The target is the delta subunit of F0F1 ATP synthase from Enterobacterales.

Target sequence: MSEFVTVARPYAKAAFDFAVEHNSVERWQDMLAFAAEVTKNDQMAELLSGALAPETLSEAFIAICGEQLDENGQNLIKVMAENNRLKVLPDVLGAIHSPARGQ

Starting binder, a 72-residue miniprotein: SMSLKEILEMAKELQKEMIKAGSKKHIKLAIKFAVNMFIKLLKMDPSNEEKVIKEIKNEYNEFMEEFNKLNQ

Computed backbone of the complex, before any changes:
Amino acid sequence: MSEFVTVARPYAKAAFDFAVEHNSVERWQDMLAFAAEVTKNDQMAELLSGALAPETLSEAFIAICGEQLDENGQNLIKVMAENNRLKVLPDVLGAIHSPARGQ
Amino acid sequence: SMSLKEILEMAKELQKEMIKAGSKKHIKLAIKFAVNMFIKLLKMDPSNEEKVIKEIKNEYNEFMEEFNKLNQ
Repeated sequence: MSEFVTVARPYAKAAFDFAVEHNSVERWQDMLAFAAEVTKNDQMAELLSGALAPETLSEAFIAICGEQLDENGQNLIKVMAENNRLKVLPDVLGAIHSPARGQ
Repeated sequence: SMSLKEILEMAKELQKEMIKAGSKKHIKLAIKFAVNMFIKLLKMDPSNEEKVIKEIKNEYNEFMEEFNKLNQ
């Protein structure tokens, strides 16, 4: 199991628990899929590895995602940026897909 | 010329509408455009603002051409 997958699990659990509680699992899967695609872009991956301040990264990431993120998705991005975890978004998506398959 | 924030907001709105209607291929194109635009904005300063805005408009036109081909 990669270090990224281990780091991603708490975020995936938090998002999944929130999504189940609010009957919004599919919405959260859509938001995380879009955010994960942003991190896979080669130029974005370079920015995520650089020295941009967390606030600048979260603002840019949220602006790029636009209305694909609701307020809750935006809050997750802000928390992840503060902790330098945006790069694990693909692994967060992967973890959420596994718990959601039985629904 | 139009301010950079106005261009970004306009492209974000169009990206939103295209992504909601589009396939995974459309989504990847919209993300590519948005990230490239954001990077150009990061490199912009007062001395190259007109050039950056022109490049963003050019890239938007290229994005739209490629997007329309996916609808075929």

The site is mostly helical. Target residues F34, V38, M44, L47, A60, A63 and I64 provide a nonpolar surface, accompanied by polar E37, N41, Q43, E67 and Q68. The binder meets it mainly through helix 2. Every structure and verdict here reflects a computer model's picture of the interface, and none comes from an experiment. Each variant is built from and compared with the parent, the best design so far.

Q: What happens with Q15→N in binder helix 1, plus I31→R and K32→L in helix 2?

A: Predicted binding is weaker. In the parent, I31 rests against target F34, E37 and V38, while binder Q15 and K32 only graze the target. The variant cannot be placed reliably. A charge in that largely nonpolar spot is a plausible cause, but the three mutations are not separated.

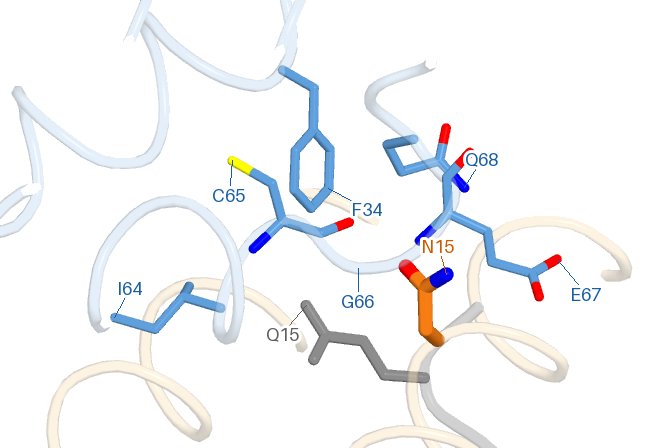
Q15→N overlaid on the parent's pose near target I64, E67 and Q68, with the old side chain gray, the new one orange and target residues blue. The close-ups each come from a single predicted structure, whose polar contacts are dashed; the discussion ignores those that don't recur across predictions.

Q: How does M37→V in binder helix 2 fare on its own?

A: Predicted affinity increases greatly, and this variant becomes the parent. Neither side chain makes a lasting target contact, and binder V35 and L42 actually lose their packing against target M44 and L47, respectively. The contacts do not explain the gain, though the smaller residue may change how the binder's helices settle together.

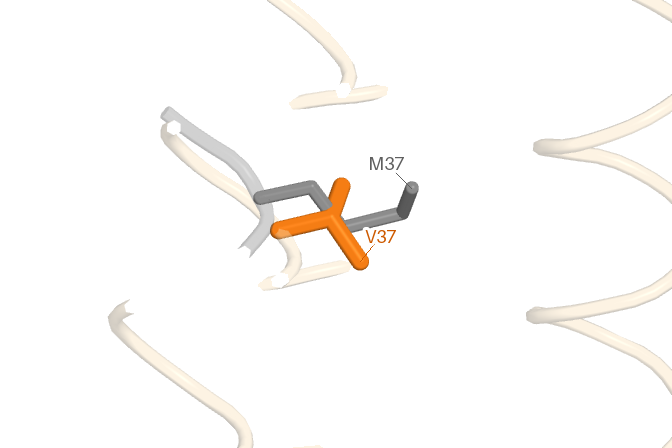
M37→V on the binder, with no target residue near enough to draw.

Q: What follows from Q15→I and I19→M in helix 1, with K32→Q in helix 2?

A: The variant is a far poorer predicted binder. The parent's Q15 hydrogen-bonds to the backbone of target I64, and isoleucine trades that bond for nonpolar contact with target F34 and I64. Binder positions 19 and 32 keep their partners. The lost bond may matter, as may the greater flexibility of methionine.

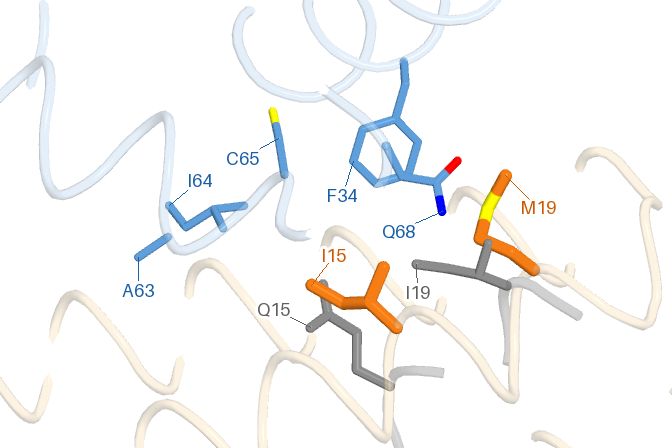
Q15→I and I19→M beside target F34, I64 and Q68.

Q: What if helix 2 carries both I31→F and F38→I?

A: Predicted binding is sharply reduced. The parent's I31 sits against target F34, E37 and V38, and its F38 against target L47 and A60. The variant has no dependable pose. Both replacements are nonpolar, which suggests that shape matters as well as hydrophobicity.

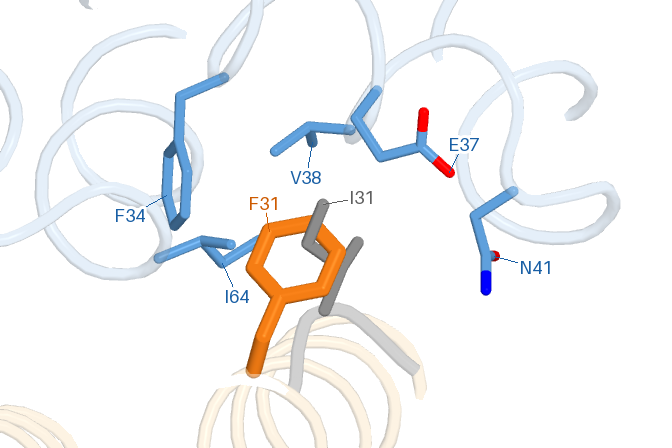
I31→F among target F34, E37 and V38.

Q: How does I31→Y in helix 2 do alone?

A: It is strongly disfavored by the calculation. Isoleucine's fit against target F34, E37 and V38 gives way to an uncertain placement of the whole binder. This variant isolates position 31, where a large ring with a polar tip probably cannot fit as a compact, branched side chain does.

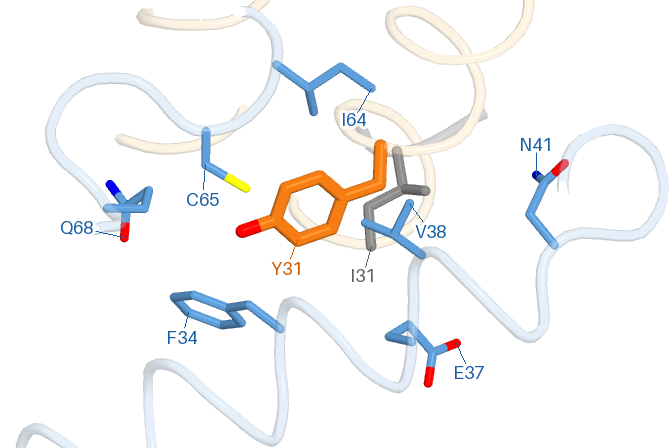
I31→Y with target F34, E37, V38 and N41.

Q: What comes of combining Q15→Y in helix 1 with A34→L and L42→T in helix 2?

A: Predicted affinity decreases steeply. In the parent, Q15 and A34 both meet target I64, while L42 brushes target L52 and T56. No reliable arrangement emerges for the variant. Two larger side chains may crowd target I64, although the threonine could also contribute.

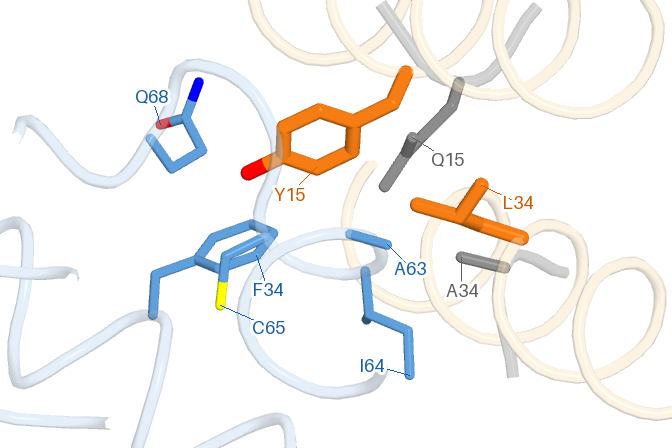
Q15→Y and A34→L superimposed on the parent's pose near target F34, A63 and I64.

Q: How does Q15→R in helix 1 fare with I53→V in helix 3?

A: Predicted binding is reduced. Arginine loses glutamine's hydrogen bond to the target backbone and only skims target A63 and I64, while binder F38 gains contact with that same I64. Binder position 53 has no regular target partner either way. The missing bond is a likely factor, but an effect within the binder remains possible.

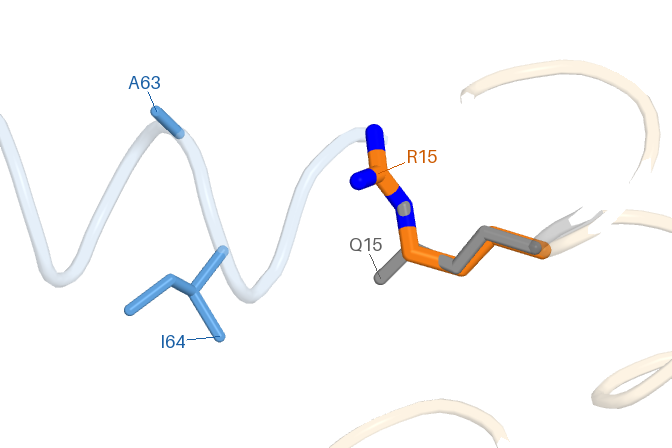
Q15→R next to target A63 and I64.

Q: What does Q15→F in helix 1 do by itself?

A: It makes a poorer predicted binder. The ring cannot hydrogen-bond to the backbone of target I64 and makes only glancing contact with target F34, I64 and C65. Binder F38 again picks up target I64. These nonpolar contacts apparently do not make up for what glutamine provides.

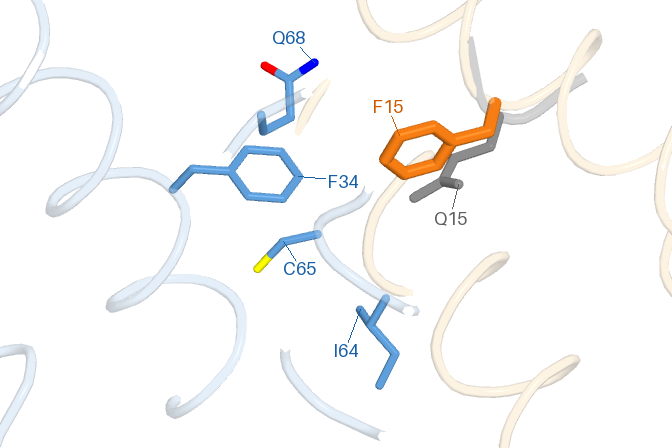
Q15→F near target F34, I64, C65 and Q68.

Q: What is the effect of I31→W, A34→W and F38→H, all in helix 2?

A: Predicted binding is much weaker. The parent's three residues cover a stretch including target F34, V38, L47, A60 and I64, and the variant finds no trustworthy position. Two bulky tryptophans and a more polar histidine probably disrupt this face, though their shares cannot be told apart.

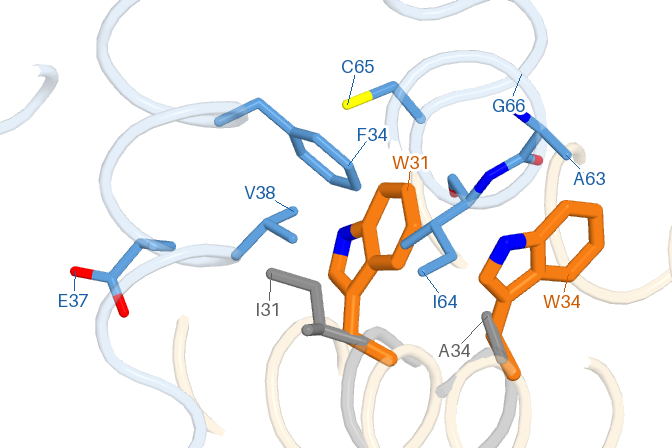
I31→W and A34→W laid over the parent's pose by target F34, V38 and I64.

Q: What happens with Q15→S and K16→R in helix 1, plus Y60→I in helix 3?

A: Predicted affinity decreases. Binder R16 preserves lysine's salt bridge to target E67, and binder position 60 has no steady partner before or after. Serine loses the bond to target I64, probably because it is too short, while binder F38 gains contact there. This resembles the Q15→F result, without isolating serine as the cause.

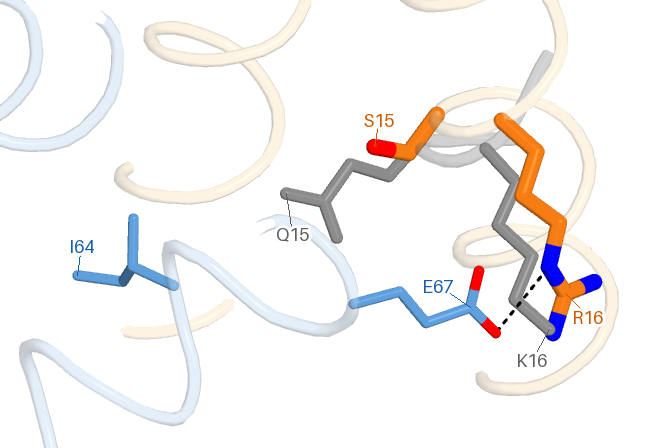
K16→R and Q15→S with target I64 and E67.

Q: How do I27→M and I39→D in helix 2 fare together?

A: The calculation heavily disfavors them. Binder M27 keeps target F34 and adds E37. Binder D39 hydrogen-bonds to target Q43 but gives up isoleucine's packing against target L47. Elsewhere, binder N36 loses its bond to target Q43, and binder V35 regains target M44. Replacing nonpolar contact with a charge near L47 may cost more than the new contacts return.

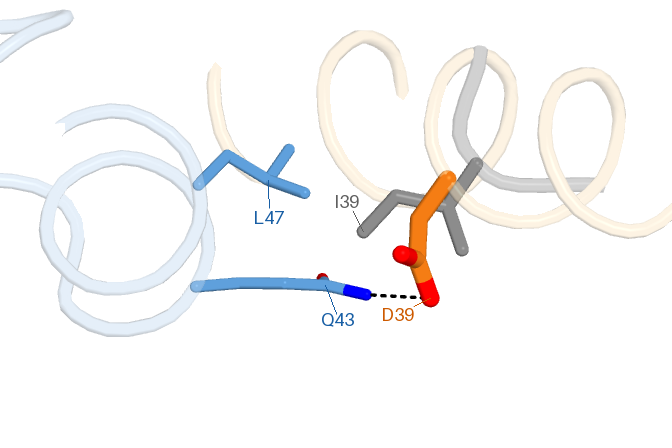
I39→D beside target Q43 and L47.

Q: What about Q15→R and M18→I in helix 1, with F38→V in helix 2?

A: Predicted binding is improved, and all three mutations pass into the new parent. Binder R15 hydrogen-bonds to the backbone of target A63 as well as I64. Binder position 38 shifts from target L47 and A60 to A60 and I64, while position 18 makes no lasting contact. Arginine lacks these bonds in the earlier variant that retains F38, so its value seems to depend on its neighbors, perhaps on the room valine leaves.

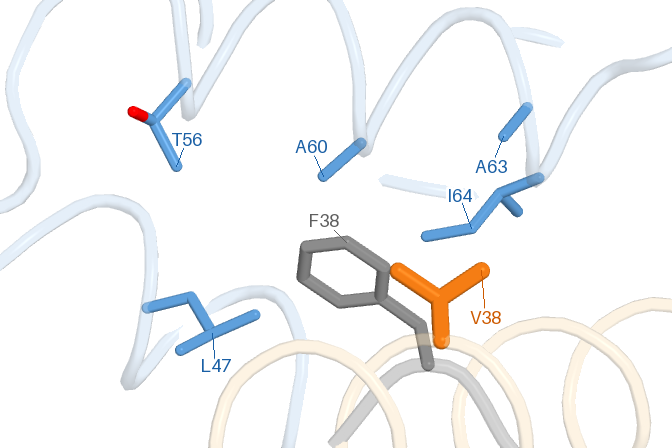
F38→V among target L47, A60 and I64.

Q: What results from K24→E and V38→F in binder helix 2, with E62→K in helix 3?

A: Predicted binding is far weaker. The parent's V38 lies against target A60 and I64, whereas its K24 and E62 have no persistent target contacts. The variant's placement is uncertain. Phenylalanine may be a poor companion for binder R15, but the two charge reversals could also be responsible.

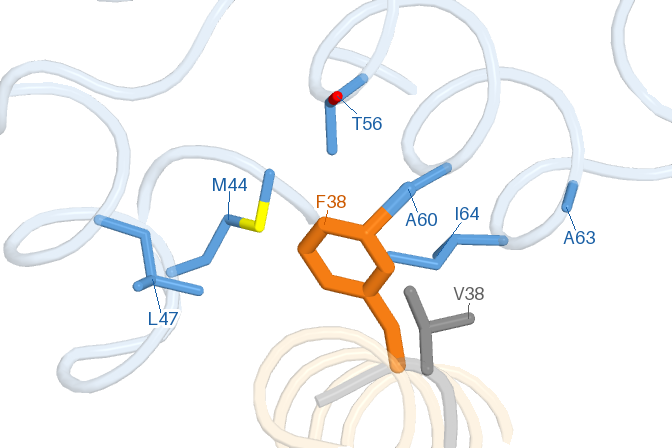
Binder V38→F near target L47, A60 and I64.

Q: What if helix 2 takes I31→K and I39→E?

A: The result is a much poorer predicted binder. The parent's I31 meets target F34, E37 and V38, and its I39 meets target Q43 and L47. No convincing pose is found for the variant. Burying charges is costly, which would fit the earlier variants containing binder R31 or D39.

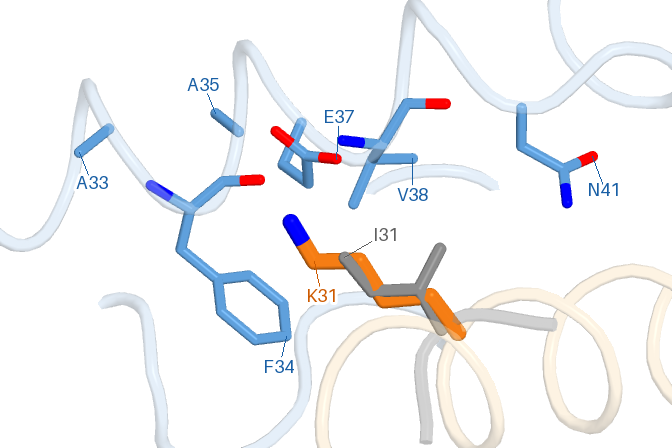
I31→K placed on the parent's pose among target F34, E37 and V38.

Q: How does I18→M in binder helix 1 fare with V38→Q in helix 2?

A: Predicted binding is stronger, and this variant takes over as parent. The restored M18 has no steady target contact. Binder position 38 moves from target A60 and I64 to A63 and I64. Binder L42 regains target L47, while binder K28 loses target E37. Glutamine shows packing but no hydrogen bond, so its reach may be what helps, although the two mutations are not tested separately.

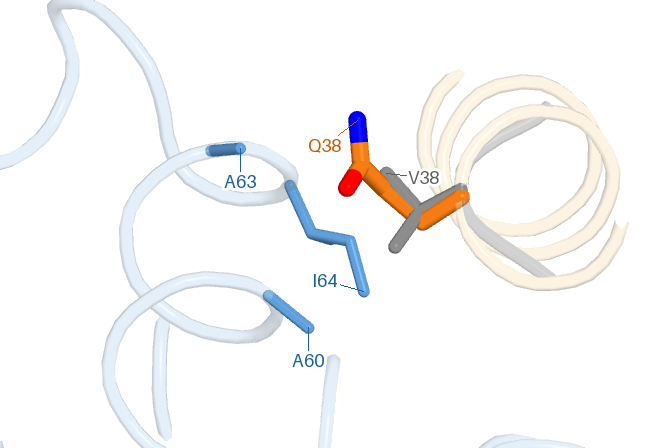
Binder V38→Q beside target A60, A63 and I64.

Q: What do M2→P in a binder loop and K20→A in helix 1 do?

A: Predicted binding is essentially unchanged, and the parent is kept. Neither position engages the target consistently before or after, which fits the neutral result.

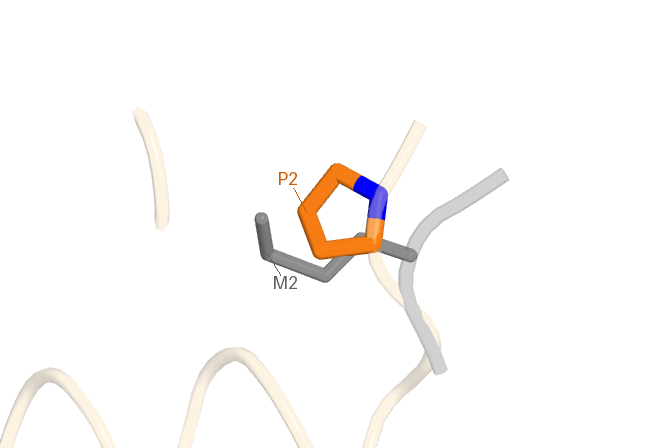
M2→P on the binder, with no target residue within drawing range.

The best design overall carries Q15→R, M37→V and F38→Q relative to the start. Its predicted binding is far stronger, and its interface is modelled with confidence.

Final sequence: SMSLKEILEMAKELRKEMIKAGSKKHIKLAIKFAVNVQIKLLKMDPSNEEKVIKEIKNEYNEFMEEFNKLNQ

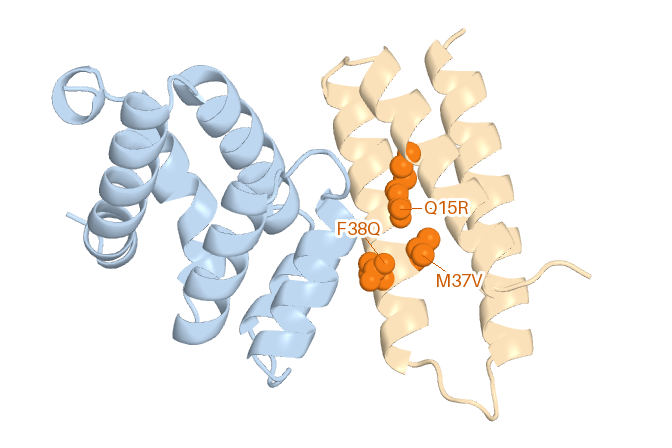
The final complex, with the target pale blue, the binder pale orange and side chains that differ from the start as orange spheres.

For this target, the predictions favor a mostly nonpolar helix 2 face with modestly sized side chains. Binder I27 and I31, joined by I19 from helix 1, cover target F34. Binder A34 and V35 meet target I64, with V35 also reaching target N41, Q43 and M44. Binder I39 and L42 cover target L47.

On helix 1, the favored designs keep a positive K16 opposite target E67. They also have a long polar residue at position 15 that can reach the target backbone around I64: glutamine, or arginine in the right setting. Alongside R15, they carry valine or glutamine at binder position 38 instead of phenylalanine. Valine is strongly preferred to methionine at binder position 37, despite making no steady target contact.

The predictions argue against aromatic rings at binder position 31 and against nonpolar or short residues at 15. On evidence from combined mutations only, they also disfavor charges at 31 or 39 and bulk at 34.